Researcher: The target is a UvrD-helicase domain-containing protein from a Clostridiales bacterium, possibly just one domain of it.

Target sequence: MQQQAHGKTAVLVERIIRIILEKRVDIEKIVVVTFTNAAAKEMKERIQKKIIEKLEDDSLDNMQKSYLRKQLKKLPKANISTLHSYCFKIIRNNFFNLRIKFKHTNRK

Starting nanobody: EVQLVESGGGLVQAGGSLRLSCVASGIGASIDNMAWYRQPPGNERDWVATIFGDRIVYADSVKGRFTVSRDNAKNTLYLQMNSLEPEDTATYYCWDLYNNIWGQGTLVTVSS

Co-folded model of the target and the binder:
């Protein structure tokens, strides 16, 4: 599991960057969840490192590099976290809607 | 929990220089992977520069004018801003990648 996860992590990072460049998906629209905070931090670091490596790669054209710089701009909004943190974020972000439904149910 | 405090903002004439500081504190605080962002008045927050490990990457609009450095003993990230232009007017924030934490920001105003 851990050995395979490490190799799979490198493949996953490469796939994420390919999706961003080829499908023009902003990093904030991609969800990456991990089991531990350490793994989430490692994933963030690997993604940032890969973006910067690609920006230094002369084989990419200016449009691709411009799009990667846009992803650096959006990186703080990226959903790269533990499953628990992501679930909590979803519940918190939707709390107003849930509270409205709960209020209608409970006010009787 | 990690806290970031920016300082060093102020009013400066075009062509002038200013150095911003971002002090990181708290359990788990680190300045290894951090970034500077800025929010011009009435606009969205925009990327300025990123430091990770030994590498520093700058936005095109500030390359050659801004320099990021750090002092590990003080757990402080710096942004040296030279040849300032009115378009550099913004609230400047530091951002901790690992913890996804922002500072409160420091206002830089560049007058003509």
């Amino acid at each position: 599991m851990q050995q395979q996860a490490h190799g799979k992590t490198a493949v996953l990072v490469e796939r994420i960057i390919r999706i961003i460049l080829e499908k023009r998906v902003d990093i904030e629209k991609i969800v990456v969840v991990t089991f531990t905070n350490a793994a989430a931090k490692e994933m963030k670091e690997r993604i940032q490192k890969k973006i910067i490596e690609k920006l230094e790669d002369d084989s990419l054209d200016n449009m691709q590099k411009s799009y990667l710089r846009k992803q650096l701009k959006k990186l703080p909004k990226a959903n790269i976290s533990t499953l628990h943190s992501y679930c909590f974020k979803i519940i918190r972000n939707n709390f107003f809607n849930l509270r409205i439904k709960f209020k209608h149910t409970n006010r009787k | 929990e990690v806290q970031l405090v920016e300082s060093g903002g102020g009013l400066v004439q075009a062509g002038g220089s200013l150095r911003l500081s971002c002090v990181a504190s708290g359990i788990g605080a680190s300045i290894d992977n951090m970034a500077w962002y800025r929010q011009p008045p009435g606009n969205e927050r925009d990327w300025v520069a990123t430091i990770f490990g030994d590498r520093i990457v700058y936005a095109d609009s500030v390359k050659g004018r801004f320099t990021v450095s750090r002092d590990n003993a003080k757990n402080t990230l710096y942004l040296q801003m030279n040849s300032l232009e009115p378009e550099d007017t913004a609230t400047y924030y530091c951002w901790d990648l690992y913890n996804n934490i922002w500072g409160q920001g420091t206002l830089v105003t560049v007058s003509s």

Modeller: All structures and binding effects here are computed predictions rather than measurements.

Researcher: Numbering sequentially along each chain, what does changing the nanobody's leucine 97 to phenylalanine do? This CDR3 residue rests against the target's Lys44 and Gln48, and its backbone hydrogen-bonds to Lys44.

Modeller: The variant comes out behind in the prediction, with no dependable binding position. The ring may be awkward to fit in these surroundings.

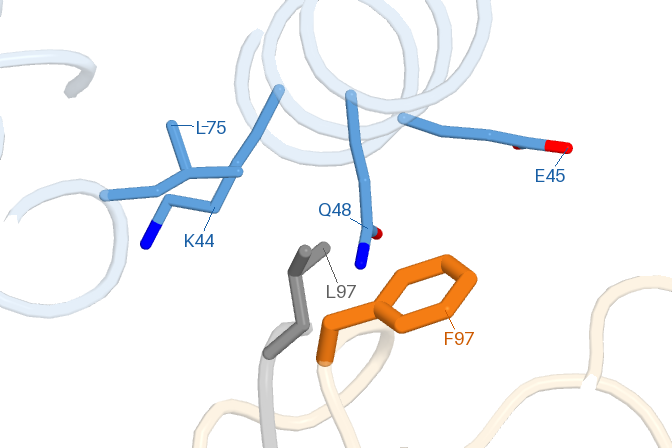
Leucine 97 to phenylalanine near the target's Lys44, Glu45, Gln48 and Leu75, with the old side chain gray, the new one orange and target residues blue. In every panel, a dashed line is a polar contact in that particular model; the text goes by what most predictions agree on, which may be fewer bonds.

Researcher: What about threonine 50 to glutamine in CDR2? The threonine only grazes the target's Gln48.

Modeller: That comes out far behind in the prediction, and its placement is uncertain. A longer polar side chain may lack hydrogen-bond partners here.

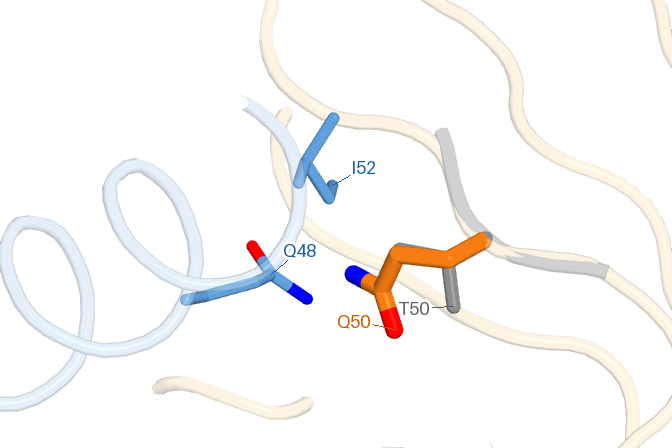
Threonine 50 to glutamine, overlaid on the earlier pose, with the target's Gln48 and Ile52.

Researcher: Suppose we combine phenylalanine 52 to glycine, leucine 97 to phenylalanine and asparagine 100 to proline. Phe52 lies against the target's Lys49 and Ile52, Leu97 meets Lys44 and Gln48, and Asn100 hydrogen-bonds to the target's Pro76 backbone.

Modeller: In the prediction they come out far behind, without a settled arrangement. Glycine removes a packing surface and proline cannot donate a hydrogen bond, but the blame cannot be divided.

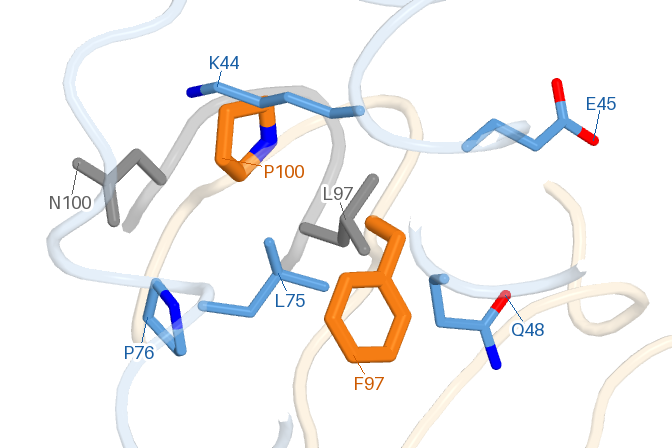
Leucine 97 to phenylalanine and asparagine 100 to proline, with the target's Lys44, Glu45, Gln48, Leu75 and Pro76.

Researcher: And asparagine 33 to alanine in CDR1, where the asparagine brushes the target's Glu45 and Gln48?

Modeller: It comes out far behind, with no reliable predicted docking. Such light contacts hardly explain that; the amide may support the loop's shape.

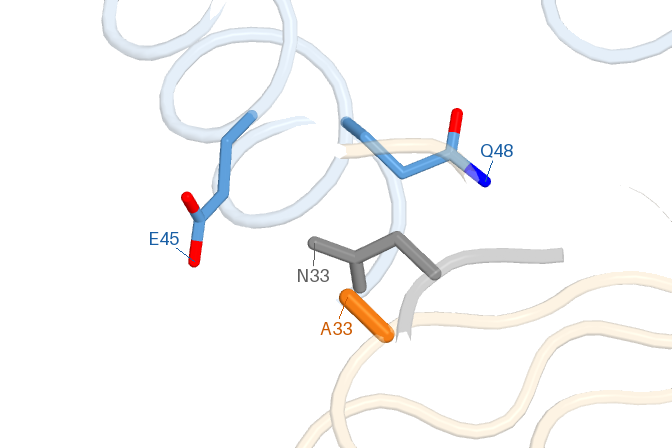
Asparagine 33 to alanine, with the target's Glu45 and Gln48.

Researcher: How does isoleucine 56 to threonine fare? This CDR2 residue has no lasting contact with the target.

Modeller: This variant comes out ahead in the prediction and becomes the running best. Thr56 also stays clear of the target, but the nanobody's Asn33 gains a hydrogen bond to the target's Gln48. Any benefit is probably indirect.

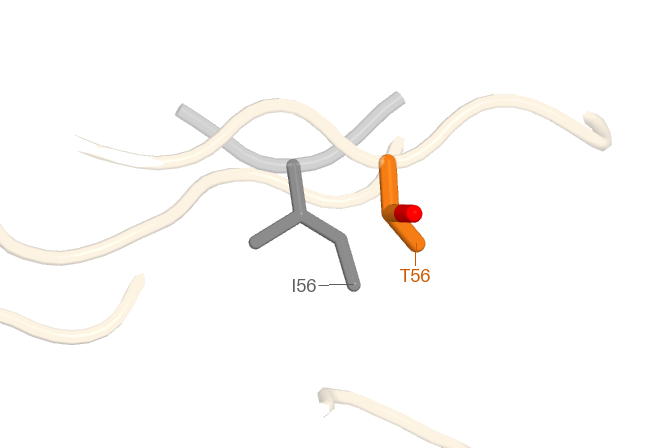
Isoleucine 56 to threonine, with no target residue close enough to draw.

Researcher: With Thr56 in place, what about leucine 97 to phenylalanine? The leucine still leans on the target's Lys44 and Gln48.

Modeller: Against the running best, it comes out behind in the prediction. The ring keeps those neighbours and reaches the target's Glu45 and Leu75, while the nanobody's Arg55 gains a salt bridge to Glu53. The added contacts leave the setback unexplained.

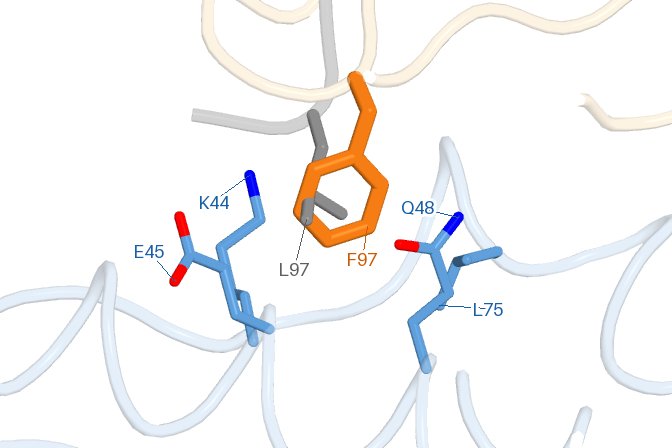
Leucine 97 to phenylalanine, with the target's Lys44, Glu45, Gln48 and Leu75.

Researcher: Take valine 57 to methionine in CDR2. The valine sits against the target's Ile52.

Modeller: Methionine comes out behind in the prediction. It trades Ile52 for the target's Leu55, and the nanobody's Phe52 picks up Glu45. Compact, branched valine may fit Ile52 better than a long, flexible chain.

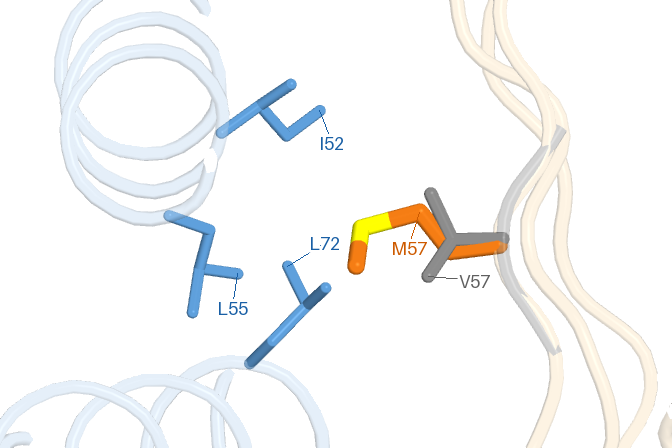
Valine 57 to methionine, the old binder overlaid on the new pose, with the target's Ile52, Leu55 and Leu72.

Researcher: What if phenylalanine 52 to tyrosine, valine 57 to tyrosine and leucine 97 to phenylalanine come together? The original residues touch the target's Lys49 and Ile52, Ile52 alone, and Lys44 and Gln48, respectively.

Modeller: The combination comes out far behind in the prediction and cannot be placed reliably. Every replacement adds bulk, so crowding is plausible.

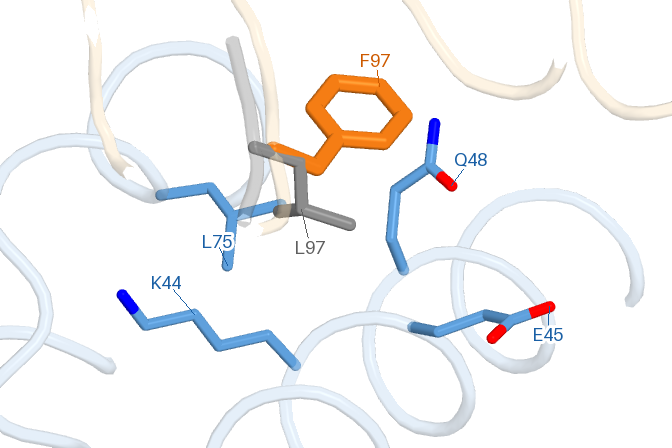
Leucine 97 to phenylalanine in the combined variant, with the target's Lys44, Glu45, Gln48 and Leu75.

Researcher: And threonine 50 to leucine? The threonine now touches the target's Ile52.

Modeller: Leucine comes out ahead in the prediction and joins Thr56 in the running best. It spans the target's Ile52 and Leu72, although the nanobody's Asn33 and Leu97 lose their contacts with Gln48. Covering this hydrophobic patch probably outweighs those losses, and would suit leucine better than glutamine.

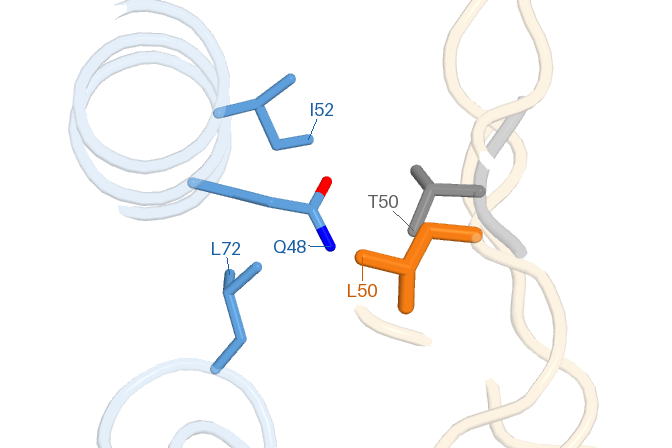
Threonine 50 to leucine, with the target's Gln48, Ile52 and Leu72.

Researcher: What happens with tyrosine 98 to glycine in CDR3? The tyrosine lies along the target's Lys41 and Glu45, hydrogen-bonds to Glu45, and bonds through its backbone to Lys44.

Modeller: In the prediction, this comes out far behind. Gly98 keeps only the backbone bond, while the nanobody's Asn33 now touches and hydrogen-bonds to Glu45. In this setting, that apparently cannot make up for the ring.

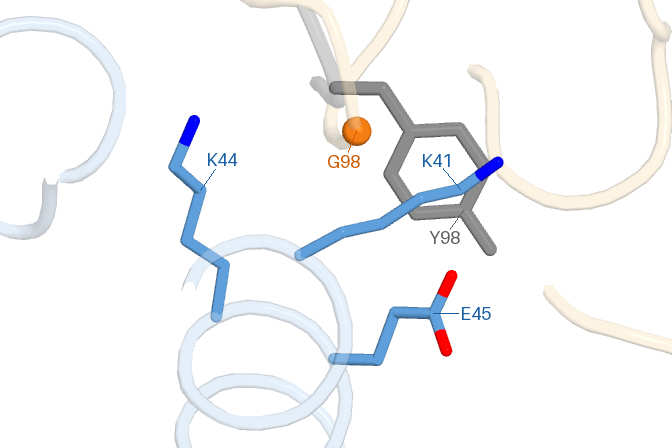
Tyrosine 98 to glycine, with the target's Lys41, Lys44 and Glu45.

Researcher: Consider leucine 50 to glutamate, phenylalanine 52 to tyrosine and arginine 55 to asparagine. Leu50 covers the target's Ile52 and Leu72, Phe52 touches Ile52, and Arg55 forms a salt bridge with the target's Glu56.

Modeller: Together they come out far behind, and the predicted complex is uncertain. Putting charge on a hydrophobic patch and removing a salt bridge could both hurt, though neither is isolated.

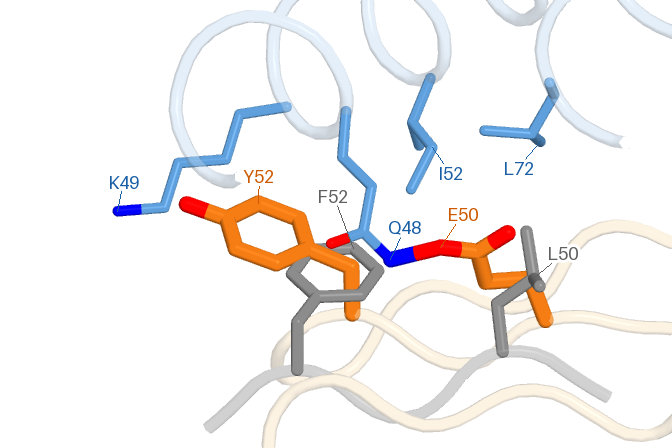
Leucine 50 to glutamate and phenylalanine 52 to tyrosine, with the target's Gln48, Lys49, Ile52 and Leu72.

Researcher: How about leucine 97 to isoleucine? The leucine now rests only on the target's Lys44.

Modeller: That replacement comes out far behind in the prediction, with no trustworthy placement. Branching nearer the backbone may disturb this version of the loop.

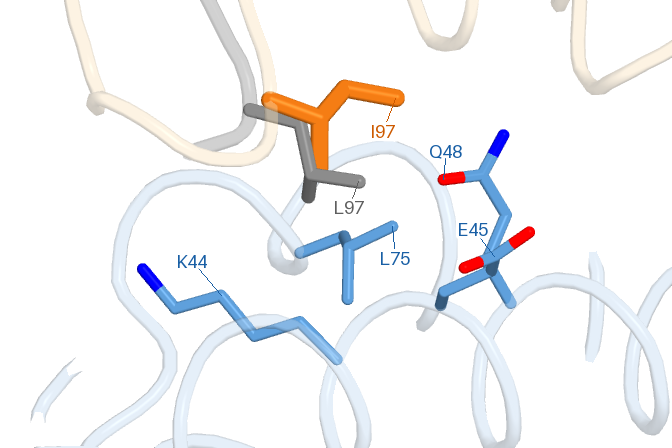
Leucine 97 to isoleucine, with the target's Lys44, Glu45, Gln48 and Leu75.

Researcher: And tyrosine 98 to serine, given the tyrosine's contacts with the target's Lys41, Lys44 and Glu45?

Modeller: Serine comes out far behind in the prediction, keeping just a hydrogen bond to Glu45. The nanobody's Asn33 and Leu97 gain contact with Glu45 and Gln48, respectively, but its Asp46 loses a salt bridge to Lys73 and its Asn100 lets go of Pro76. A hydroxyl alone seems a poor substitute for the ring.

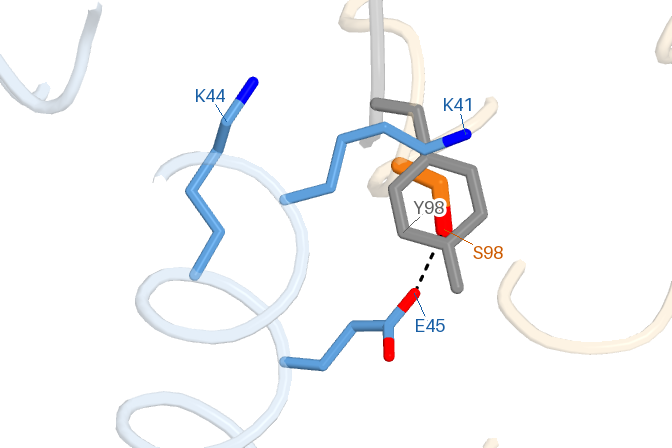
Tyrosine 98 to serine, with the target's Lys41, Lys44 and Glu45.

Researcher: What about valine 57 to alanine, now that the valine only skims the target's Ile52?

Modeller: The prediction has it coming out far behind, with no clear docking position. Valine may brace CDR2 more than its faint contact suggests.

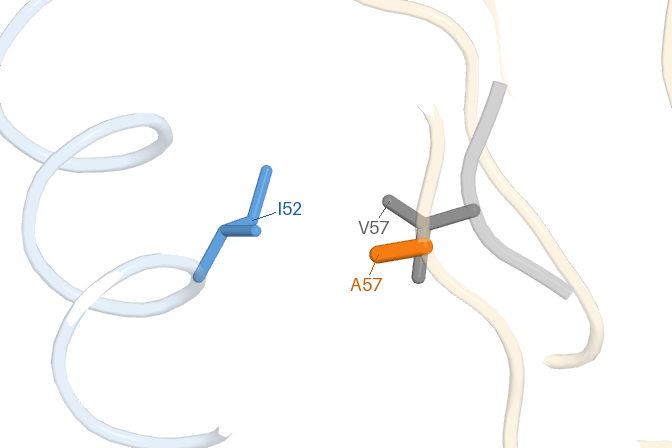
Valine 57 to alanine, with the target's Ile52.

Researcher: Take phenylalanine 52 to glutamate, where the ring meets the target's Ile52.

Modeller: This variant comes out far behind in the prediction. Glu52 touches the target's Lys49 instead, without a salt bridge. The nanobody's Leu97 regains its backbone bond to Lys44, while its Trp47 loses Lys73. Uncovering the hydrophobic Ile52 is a likely cost.

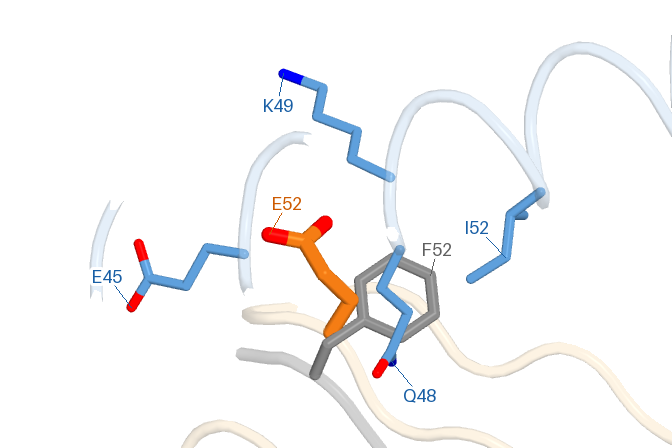
Phenylalanine 52 to glutamate, with the target's Glu45, Gln48, Lys49 and Ile52.

Researcher: Suppose phenylalanine 52 to glutamate comes with leucine 97 to isoleucine and asparagine 100 to threonine. The original residues contact the target's Ile52, Lys44 and Pro76 backbone, respectively.

Modeller: They come out behind in the prediction, though by less than either of the first two alone. Glu52 touches the target's Lys49 but sits near the like-charged Glu45. Ile97 meets Lys44, Gln48 and Leu75, and Thr100 hydrogen-bonds to Lys44. The nanobody's Met34 and Trp47 gain hydrogen bonds to Gln48 and Arg69, while its Tyr98 loses its own. A shifted fit may partly offset the damage.

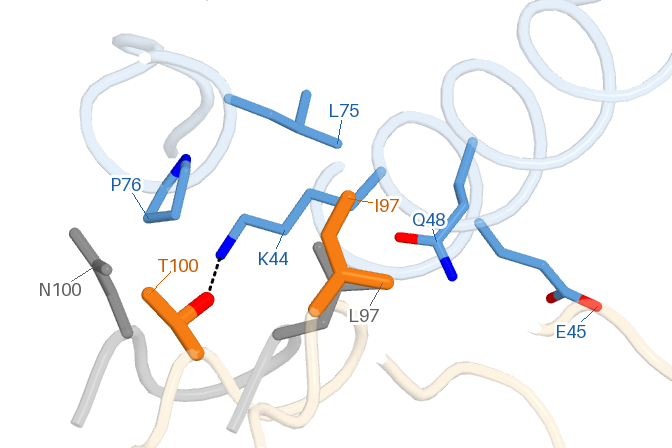
Leucine 97 to isoleucine and asparagine 100 to threonine, with the target's Lys44, Glu45, Gln48, Leu75 and Pro76.

Researcher: What about leucine 97 to phenylalanine, tyrosine 98 to glycine and asparagine 100 to aspartate? Leu97 touches the target's Lys44, Tyr98 engages Lys41, Lys44 and Glu45, and Asn100 bonds to the Pro76 backbone.

Modeller: This set comes out ahead in the prediction and becomes the running best. Phe97 nestles against the target's Lys44, Gln48 and Leu75, while Gly98 and Asp100 make only glancing contact. The nanobody's Met34 backbone bonds to Gln48, and its Trp47 moves off Lys73 to touch Arg69 and bond to that backbone. The nanobody's Glu44 and Asp46 lose their salt bridges to Lys73.

Phe97 and Gly98 each did worse alone in earlier designs. Glycine may give the new ring room to settle, and aspartate may suit the nearby lysine, but no single replacement can take the credit.

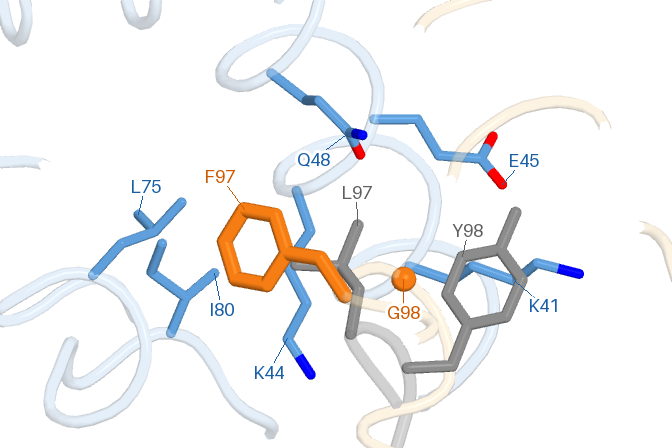
Leucine 97 to phenylalanine and tyrosine 98 to glycine, with the target's Lys41, Lys44, Glu45, Gln48, Leu75 and Ile80.

Researcher: Which design is best overall?

Modeller: The one carrying Leu50, Thr56, Phe97, Gly98 and Asp100. It comes out far ahead of the start in the prediction, with a confidently modelled interface.

Final nanobody: EVQLVESGGGLVQAGGSLRLSCVASGIGASIDNMAWYRQPPGNERDWVALIFGDRTVYADSVKGRFTVSRDNAKNTLYLQMNSLEPEDTATYYCWDFGNDIWGQGTLVTVSS

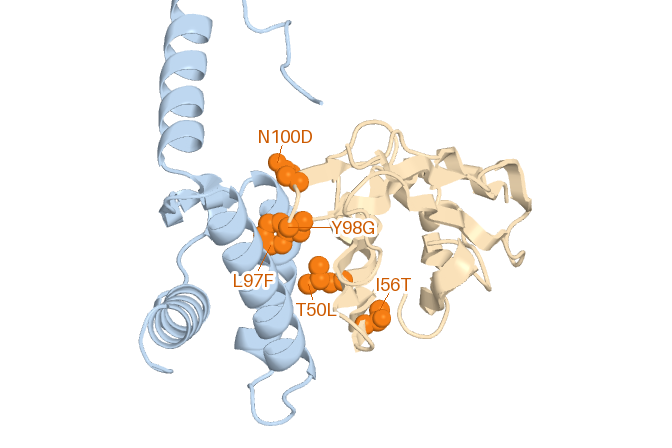
The whole final complex, with the target pale blue, the binder pale orange and side chains that differ from the start as orange spheres.

Researcher: So what does this target want from a binder?

Modeller: The predictions favor hydrophobic cover for its helices. In CDR2, that means Leu50 against the target's Ile51, Ile52 and Leu72, compact Val57 against Ile52 and Leu55, and aromatic Phe52 along Glu45, Gln48 and Lys49. The nanobody's Tyr37, Trp47, Trp95 and Trp102 add cover around the target's Leu72, Leu75 and Pro76.

Polar partners complete the modelled fit. The nanobody's Arg55 pairs with the target's Glu53 and Glu56, its Asp60 pairs with Arg69, and the backbones of its Met34 and Ile51 hydrogen-bond to Gln48. Keeping the nanobody's Asn33 and the polar Thr56 is also favored.

The predictions argue against glutamine at binder position 50, glutamate at 52, and enlarging or trimming Val57. In CDR3, they favor Phe97, Gly98 and Asp100 as a set, and disfavor replacing Leu97 or shrinking Tyr98 alone.